The most distinctive feature of this site is a phenylalanine on the target's surface, an aromatic side chain around which much of the binder's interface gathers. The target is an excisionase from Pseudomonadota, and the stretch shown may be one domain of it. The binder is a nanobody, a single antibody domain that reaches its partner largely through three loops, CDR1, CDR2 and CDR3. Every structure here, and every judgement about binding, comes from computation; nothing has been tested at the bench.

Target sequence: MESDLCTTREAAQRLGVSLRTVQLWVESGVLRAWKTAGGHRRIQVTSVDEILKQRRAALGGAQAPADAAPPFTLVVVEDDPDLLKLYRLQVSSWKLPLRLVTAINGFEGLVRIGETQPQLLISDLNMPGMDGFRMIRSLRASADYKDMEIVAVTALGQAEIADRGGLPEDVKVMTKPVPFSELERLVRAKLAA

Starting nanobody sequence: EVQLVESGGGLVRAGGSLRLSCAASLRDPGLIEDNDGWFRQDPGKEREFVAAIEVDGNKISYPDSVKGRFTISKDNARNAVYLQMNNLKPEDTAVYYCAVLFRVPRWHPPEMYWGQGTQVTVSS

Predicted complex (target, then binder):
């Protein structure tokens, strides 16, 4: 085969996702790509095939091990459904004894946190409905969640966060594209404690 | 104190429609609604998020399972939130719960309040 590269449109078609999702996955490092001289992205076909293979394996493996009692619960709040799919894929690949719970806004997020009492919350800040700032402030106003670790994963810069009123000092901020390797290290450390 | 009362549930054939309502009884003028929403639950299953609306009506969220079929709305004159459910399917059968987050004075944390639930049954 002459081409081991494809366009962003071709990758999106093969993966069954939007062009925006392909861009997110390139930025996160899940899809390997570079720009041509004309400024267009070209996606390494093998990185597309790796995702398709992982997706087929996940579907063929049916489901996560049955939960008699979840030992460690991670809640992820993110309004982008394609980024939530990426979180599920990456967290599953870690092969850790944890329960992943997802929510698509801060309102659902607060409910899931109350239901599952997670040890770790990962949340975007800029979301429709109740955003991550309001959700995080609500949580830190309660003594019930003082020991829960909170990580904000956001495209917002430090100045933008300050303009929105800031975050509690015990909230760690990570910048998008989502740093899955750093998140994995954090989760492994919390599990070991 | 806040009391939430849901109504509008019942039995409907597949493809039909229902409109759920949730009325809030507010006795404290210092309580400010922040977000209204709906959840649903079958016995033995986890509670599923259905819809949320911010109090100003401009920010609305749905999961893919109901997007395009369900519409949440707020009527400030009646102090009520609604869920219009169209093209109902047997898998929509559940107890539907109204949920409201109130913002309290700054020295108190916000509180989530729940209704008692209303049964929706969709026959095939």
């Amino acid at each position: 085969m002459e081409s081991d590269l494809c366009t962003t449109r071709e990758a999106a078609q093969r993966l069954g996702v939007s062009l925006r999702t392909v861009q997110l996955w390139v930025e996160s490092g899940v899809l390997r790509a570079w720009k041509t001289a004309g400024g267009h992205r070209r996606i390494q076909v093998t990185s597309v095939d790796e995702i398709l293979k992982q997706r087929r394996a996940a579907l063929g493996g049916a489901q996560a091990p049955a939960d008699a009692a979840p030992p460690f619960t991670l809640v992820v709040v993110e309004d982008d459904p394609d980024l939530l799919k990426l979180y599920r894929l990456q967290v599953s690949s870690w092969k850790l004894p944890l329960r992943l719970v997802t929510a698509i806004n801060g309102f659902e997020g607060l409910v899931r946190i109350g239901e599952t009492q997670p040890q770790l919350l990962i949340s975007d800040l800029n979301m429709p409905g109740m955003d991550g700032f309001r959700m995080i402030r609500s949580l830190r106003a309660s003594a019930d969640y003082k020991d829960m670790e909170i990580v904000a994963v956001t495209a917002l810069g430090q100045a933008e966060i300050a303009d929105r009123g800031g975050l509690p000092e015990d909230v760690k901020v990570m910048t998008k594209p989502v740093p899955f390797s750093e998140l994995e290290r954090l989760v492994r450390a919390k599990l070991a404690a | 104190e806040v009391q939430l009362v849901e109504s509008g549930g019942g039995l409907v054939r597949a493809g039909g429609s229902l409109r759920l309502s949730c009325a809030a009884s507010l006795r404290d003028p210092g309580l400010i609604e922040d977000n209204d929403g709906w959840f649903r639950q079958d016995p033995g299953k986890e509670r599923e998020f259905v819809a949320a609306i911010e109090v100003d009506g401009n920010k609305i969220s749905y999961p893919d399972s109901v997007k395009g079929r369900f519409t949440i709305s707020k009527d400030n004159a009646r102090n009520a939130v609604y869920l219009q459910m169209n093209n109902l399917k047997p898998e929509d059968t559940a107890v539907y719960y109204c949920a409201v987050l109130f913002r309290v004075p700054r020295w108190h944390p916000p509180e989530m309040y729940w209704g008692q639930g209303t049964q929706v049954t969709v026959s095939s």

Residues are numbered sequentially along each chain as shown, not by an antibody scheme. The phenylalanine is the target's Phe107. In the starting model it meets binder residues from all three loops: Asn35 in CDR1, Ala52 in CDR2, and Ala99, Leu101 and Met112 in CDR3. The framework residue Phe39 also leans on it. To one side lies the target's Arg134, a positive charge that the binder's Asp34 and Glu54 both engage through salt bridges, while the binder's own Arg103 sits close by with the same charge as its neighbor. Near the binder's CDR2 runs a target loop containing Pro128, Gly129 and Met130, and the binder's Ser61 hydrogen-bonds to the target's Asn105. This starting design is the first current lead, and each trial is compared with whichever design holds that place.

Trial 1 makes the replacement E54S in CDR2. Glu54 forms one of the two salt bridges to the target's Arg134, and serine is shorter and carries no charge. The variant ranks about the same as the current lead, which stays in place. Ser54 has no steady contact with the target, and the pose shifts. The likely inference is that this salt bridge adds little in the starting pose.

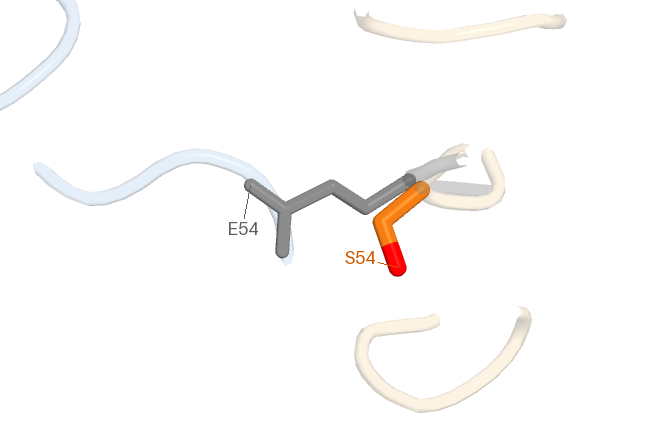
Close-up of E54S, with the old binder laid onto the new pose, the old side chain in gray and the new one in orange; the target is blue in these views, but none of its residues is close enough to be drawn. In every panel, a dashed line is a polar contact in that particular model; the description keeps to bonds found in a majority of the models.

Trial 2 turns to CDR1 with N35D, which puts a negative charge where a neutral side chain rests against the target's Phe107. This variant ranks worse, so the current lead is kept. Asp35 still touches Phe107 and gains a salt bridge with the target's Arg134, but the binder's Asp34 loses its own bridge to that arginine, and Leu101 loses its contact with the target's Met130. The pose shifts as well. The new charge seems to take over an existing partnership rather than add one.

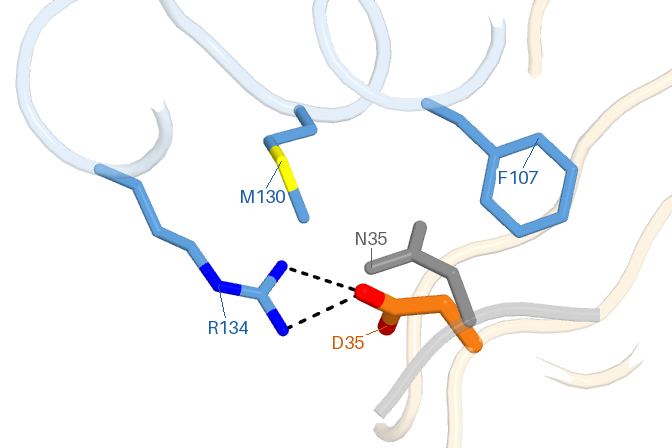
Close-up of N35D, with the old binder laid onto the new pose, beside the target's Phe107, Met130 and Arg134.

Trial 3 tries A52G in CDR2. Ala52 sets its small methyl group against the target's Phe107, and glycine has no side chain to offer. The result ranks worse, and the replacement is not carried forward. Gly52 keeps no steady contact and the pose moves, which fits the loss of a small nonpolar contact with the aromatic ring.

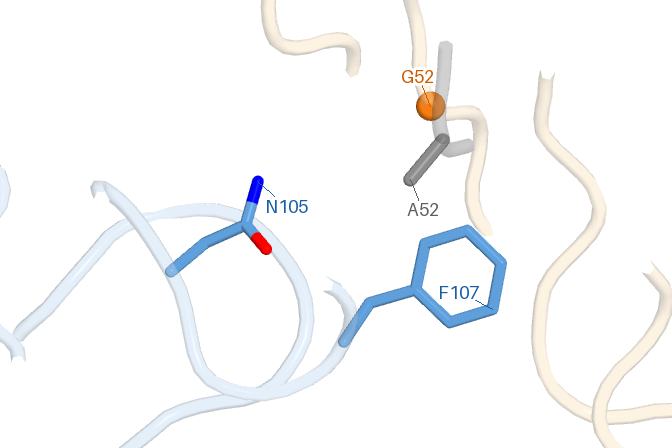
Close-up of A52G, near the target's Asn105 and Phe107.

Trial 4 is S61R, also in CDR2. Ser61 is the residue that hydrogen-bonds to the target's Asn105; arginine is much longer and positively charged. It ranks far worse than the current lead, which remains unchanged. The prediction no longer settles on a trustworthy arrangement of the two proteins, so there are no new contacts to interpret. Arginine's size is a plausible cause, since the position held a small polar residue.

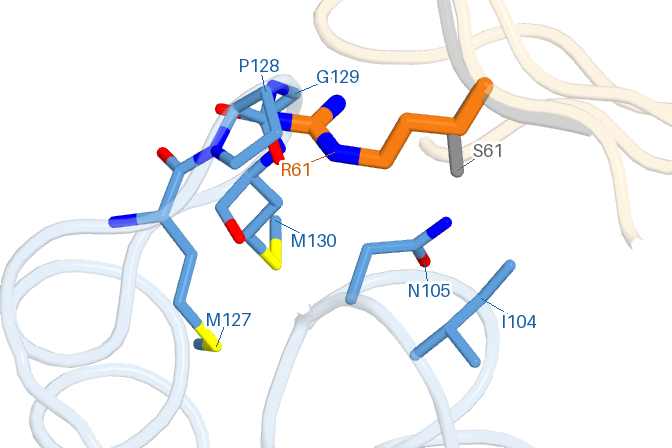
Close-up of S61R, with the variant laid onto the earlier design's pose, near the target's Ile104, Asn105, Met127, Pro128, Gly129 and Met130.

Trial 5 combines three replacements: N35T in CDR1, I60T in CDR2 and L101A in CDR3. Asn35 touches the target's Phe107, Ile60 has no steady contact, and Leu101 spans the target's Phe107, Leu110 and Met130. Together they rank better, and the triple variant becomes the current lead. Thr35 now reaches both Phe107 and Met130, Thr60 grazes the target's Pro128, and Ala101 keeps only Phe107. In the shifted pose the binder's Asp34 also rests against Met130 and Arg134, and Glu54's side chain hydrogen-bonds to the backbone of the target's Gly129, although Lys59 loses its contact with that glycine. A smaller residue at 101 may let the neighboring loops settle closer, but the trial cannot divide the credit among the three.

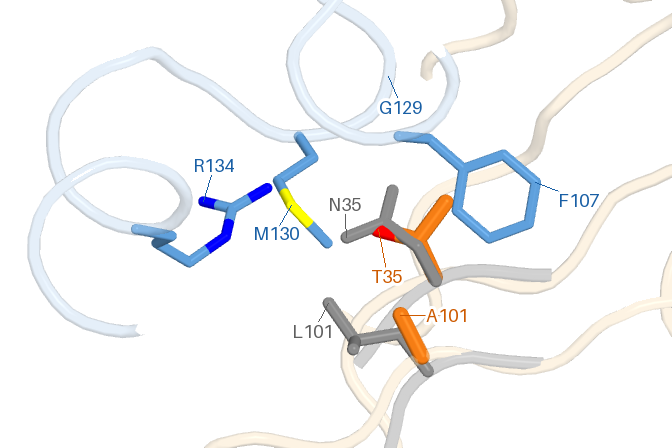
Close-up of N35T and L101A, with the old binder laid onto the new pose, near the target's Phe107, Gly129, Met130 and Arg134.

Trial 6 places a large aromatic in CDR1 with D34W. Asp34 touches the target's Met130 and Arg134 and forms a salt bridge with the arginine. The variant ranks far worse, leaving the current lead as it was. Trp34 still lies against both target residues, but it cannot supply the negative charge. Thr35 also loses Met130, and Glu54 loses its salt bridge with Arg134. The missing charge opposite an arginine is the likeliest reason.

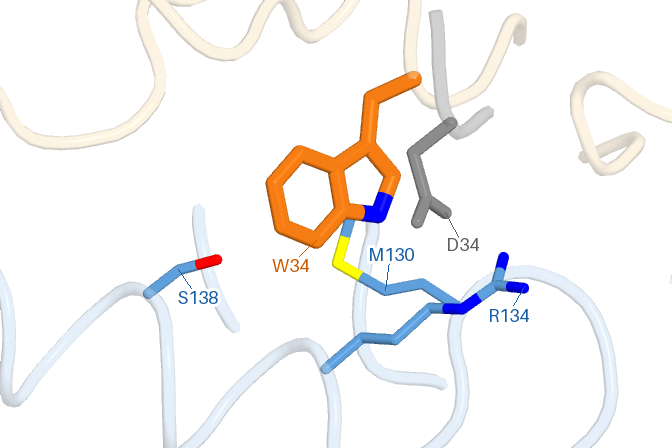
Close-up of D34W, near the target's Met130, Arg134 and Ser138.

Trial 7 returns to position 54 with E54I. In the current lead Glu54 does several things: its side chain hydrogen-bonds to the backbone of the target's Gly129 and Met130, it lies against Gly129, and it bridges to Arg134. With isoleucine there the design ranks far worse, and the glutamate stays. Ile54 keeps the contact with Gly129 but none of the polar ones, and contacts from Asp34 and Thr35 are lost nearby. A purely nonpolar side chain cannot replace hydrogen bonds or charge.

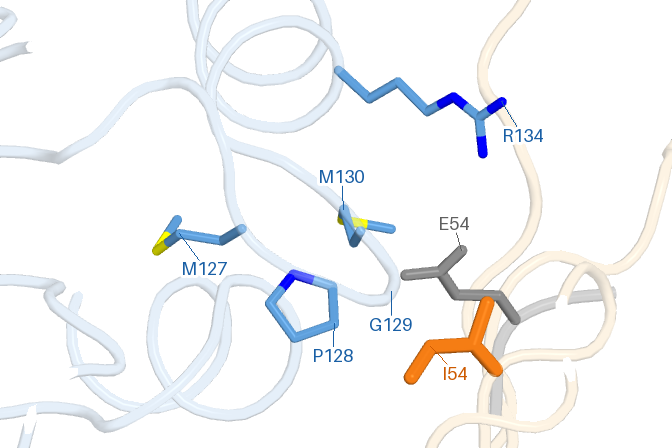
Close-up of E54I, near the target's Met127, Pro128, Gly129, Met130 and Arg134.

Trial 8 is D36M in CDR1, exchanging a charged side chain for a longer, nonpolar one. Asp36 only grazes the target's Phe107. The variant ranks better and becomes the current lead, now with Met36. The listed contact hardly changes, since Met36 also just brushes Phe107, so the contacts do not account for the gain. A nonpolar residue may simply be more at ease than a charge near an aromatic ring.

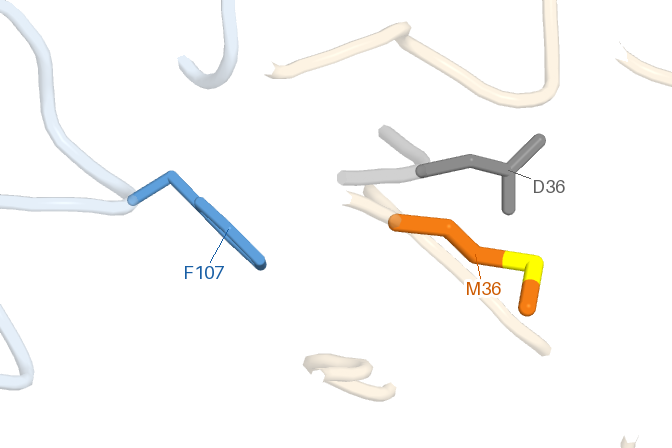
Close-up of D36M, beside the target's Phe107.

Trial 9 makes V100Y in CDR3. Val100 has only a slight contact with the target's Phe107, and tyrosine would bring a bulkier aromatic ring. It ranks far worse, and Val100 is retained. Tyr100 touches Phe107 no more firmly than valine did, while Glu54 loses its hydrogen bond to the backbone of the target's Met130. The added bulk may disturb the surroundings without earning a contact of its own.

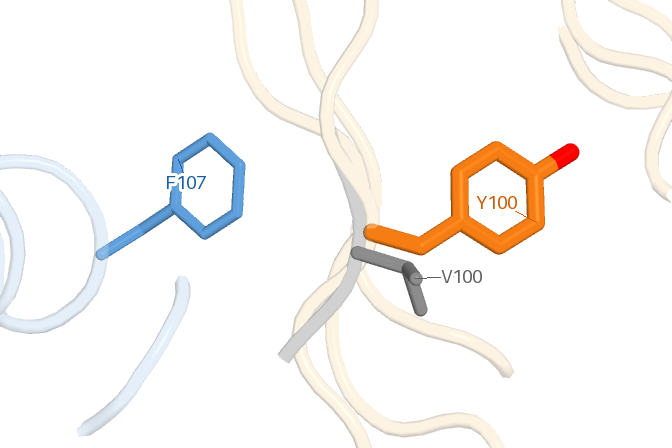
Close-up of V100Y, beside the target's Phe107.

Trial 10 repeats E54S, this time in the current lead, where Glu54 has the backbone hydrogen bonds to the target's Gly129 and Met130 as well as the bridge to Arg134. Here the replacement ranks far worse, and the lead is unaltered. Ser54 only skims Gly129, the pose shifts, and the binder's Pro110 loses the target's Ser142. The contrast with the first E54S suggests that glutamate matters more once it reaches the Gly129 loop.

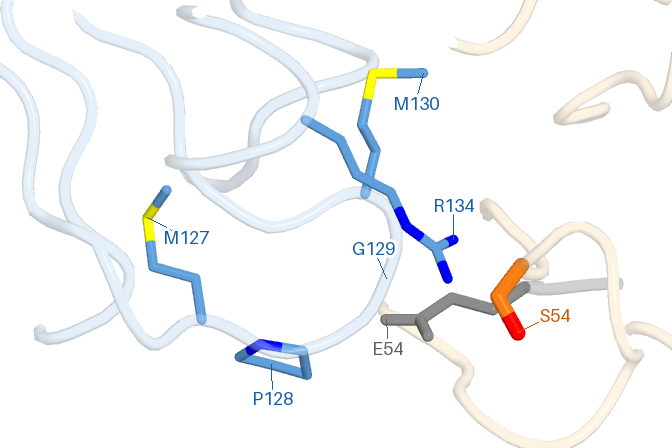
Close-up of E54S, near the target's Met127, Pro128, Gly129, Met130 and Arg134.

Trial 11 changes CDR3 with M112P. Met112 lies against the target's Phe107 and Val111; proline is more compact and more rigid. The variant ranks better, and Pro112 joins the current lead. It touches the target's Ala37, Phe107, Leu110 and Val111, and its backbone hydrogen-bonds with the backbone of Ala37. Beside it, the binder's Glu111 gains contacts with the target's Gly114 and Tyr145, including a hydrogen bond to the tyrosine. Proline's rigidity may help to hold this part of the loop in place.

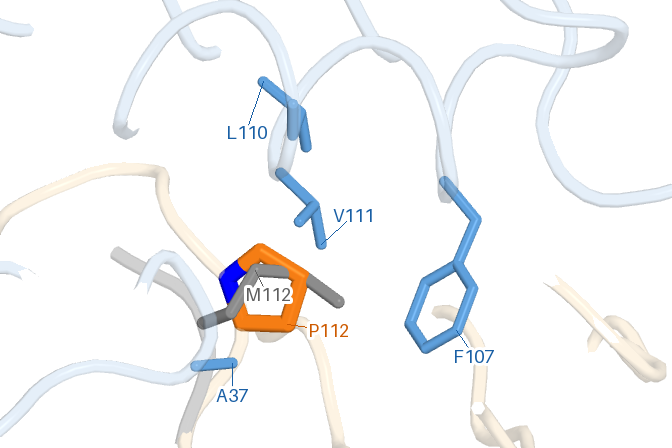
Close-up of M112P, with the old binder laid onto the new pose, near the target's Ala37, Phe107, Leu110 and Val111.

Trial 12 tests E54S once more in the new setting. Glu54 still hydrogen-bonds to the backbone of the target's Gly129 and Met130 and rests on Gly129, though its salt bridge with Arg134 is no longer present. The serine variant ranks far worse, so Glu54 remains. Ser54 has no steady contact, the pose shifts, and Pro112 loses the target's Leu110. Serine is probably too short to make up for the lost hydrogen bonds.

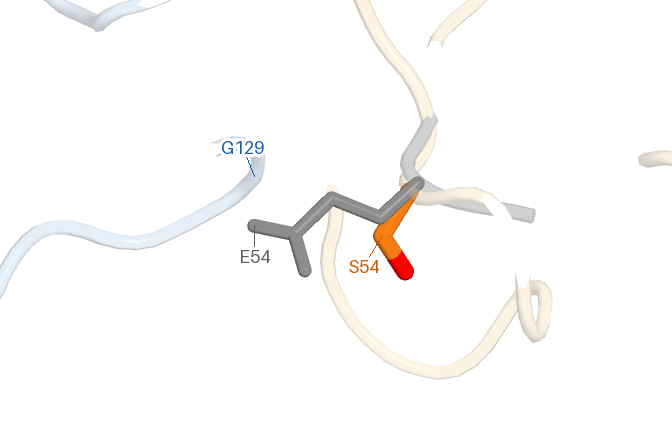
Close-up of E54S, with the old binder laid onto the new pose, beside the target's Gly129.

Trial 13 joins E33I in CDR1 with H108S and P110L in CDR3. Glu33 has no steady contact, His108 grazes the target's Ser142, and the binder's Pro110 touches the target's Ser138, Ser142 and Tyr145. The combination ranks worse, and none of it is kept. Ile33 and Ser108 make no steady contact, while the binder's Leu110 moves onto the target's own Leu110. Elsewhere Thr35 loses Met130 and Glu111 loses its hydrogen bond to Tyr145. Giving up proline's contacts may contribute, but the three changes cannot be separated.

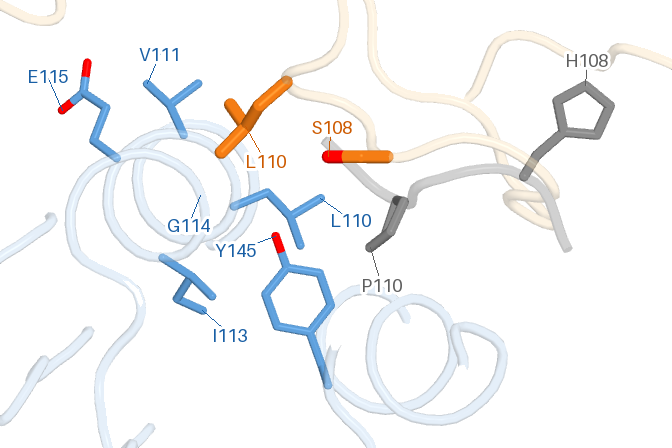
Close-up of P110L and H108S, with the old binder laid onto the new pose, near the target's Leu110, Val111, Ile113, Gly114, Glu115 and Tyr145.

Trial 14 brings together T35S in CDR1 with A99I and Y113N in CDR3. Thr35 touches the target's Phe107 and Met130, Ala99 touches Phe107, and Tyr113 skims the target's Ala37. This set ranks far worse, and the current lead stands. Ser35 and Ile99 both still meet Phe107, but Ser35 misses Met130 and Asn113 has no steady contact. The pose shifts, costing Glu54 its hydrogen bond to Gly129 and Pro110 its contact with Ser138. Bulky isoleucine in place of alanine may be one cause, though nothing here isolates it.

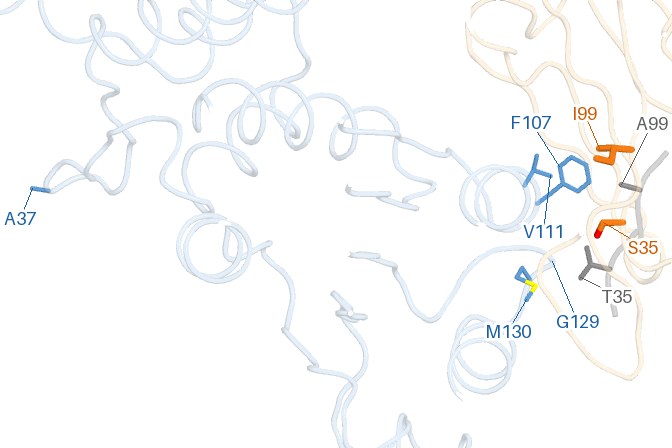
Close-up of T35S and A99I, near the target's Ala37, Phe107, Val111, Gly129 and Met130.

Trial 15 examines position 35 alone with T35A, which removes the hydroxyl and a little bulk from the residue touching the target's Phe107 and Met130. It ranks worse, and the threonine is kept. Ala35 holds on to Phe107 but not Met130, Phe49 in the framework loses Phe107, and Glu54 loses both backbone hydrogen bonds. The smaller side chain probably fills the space beside Met130 less well.

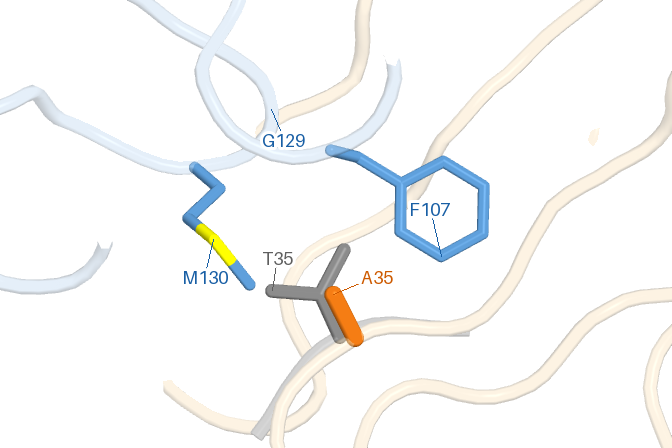
Close-up of T35A, near the target's Phe107, Gly129 and Met130.

Trial 16 is D28T in CDR1, a neutral residue in place of a charged one that makes no steady contact with the target. Even so, the variant ranks far worse, and Asp28 is retained. Thr28 makes no steady contact either. The pose shifts and the binder's Arg103 moves away from the target's Arg134, which should relieve repulsion rather than cause harm. The contacts leave this result unexplained.

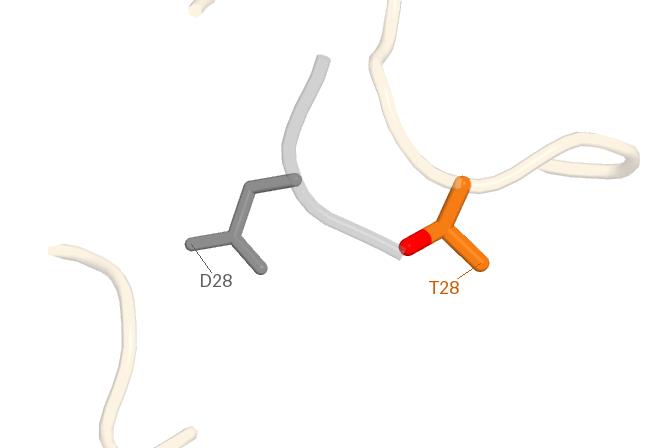
Close-up of D28T, with the old binder laid onto the new pose; no target residue is close enough to be drawn.

Trial 17 replaces a long, positively charged side chain in CDR2 with a short polar one, K59S. Lys59 lightly touches the target's Gly129. The outcome ranks about the same, and the current lead is not displaced. Ser59's side chain hydrogen-bonds to the backbone of Gly129, while Glu54 loses its hydrogen bonds to Gly129 and Met130. The gain and the loss may roughly cancel.

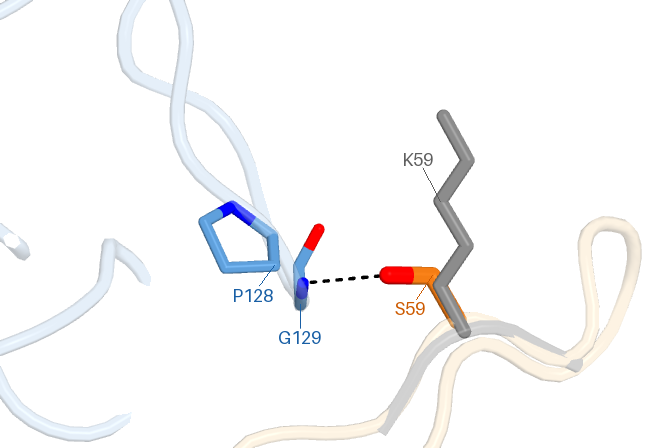
Close-up of K59S, with the old binder laid onto the new pose, near the target's Pro128 and Gly129.

The best design overall is therefore the one that emerged from trial 11. It carries N35T, I60T, L101A, D36M and M112P, and it ranks far better than the starting nanobody. Its predicted interface is confident, and includes a salt bridge between the binder's Glu111 and the target's Arg42.

Best design sequence: EVQLVESGGGLVRAGGSLRLSCAASLRDPGLIEDTMGWFRQDPGKEREFVAAIEVDGNKTSYPDSVKGRFTISKDNARNAVYLQMNNLKPEDTAVYYCAVAFRVPRWHPPEPYWGQGTQVTVSS

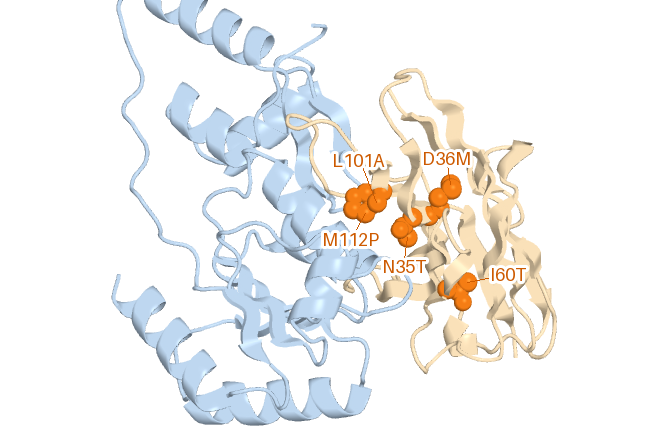
The whole final complex, with the target in pale blue, the binder in pale orange, and the side chains that differ from the start shown as orange spheres.

What the predictions favor is a binder that surrounds the target's Phe107 with compact, mostly nonpolar side chains and places its charges with care. Alanine at 52 does better than glycine, and valine at 100 far better than tyrosine. Alanine at 101 and threonine at 60 belong to a successful set, but neither was tested alone. At 35, threonine is the best supported choice: alanine alone ranks worse, as did aspartate against the original asparagine, and only threonine is seen touching both Phe107 and Met130. Methionine at 36 and proline at 112 each improve the ranking on their own, the proline with a clearer basis in contacts.

Around the target's Arg134 and the Gly129 loop, the binder needs acidic side chains that can also accept a close fit. Aspartate at 34 is strongly preferred to tryptophan. Glutamate at 54 is dispensable in the starting pose but strongly favored over serine and isoleucine in the later leads, where it hydrogen-bonds to the loop's backbone. That link is not the whole story, because K59S loses the same hydrogen bonds without a change in rank; position 59 itself seems tolerant. Serine at 61 should stay small and polar, since arginine there undermines the predicted complex. Aspartate at 28 is also worth keeping, for reasons the contacts do not reveal. Large replacements at 99 and 110 call for caution, though they were tried only alongside other changes. The framework contacts from Phe39, Arg47, Phe49 and Trp114 were never varied, so their importance remains an expectation.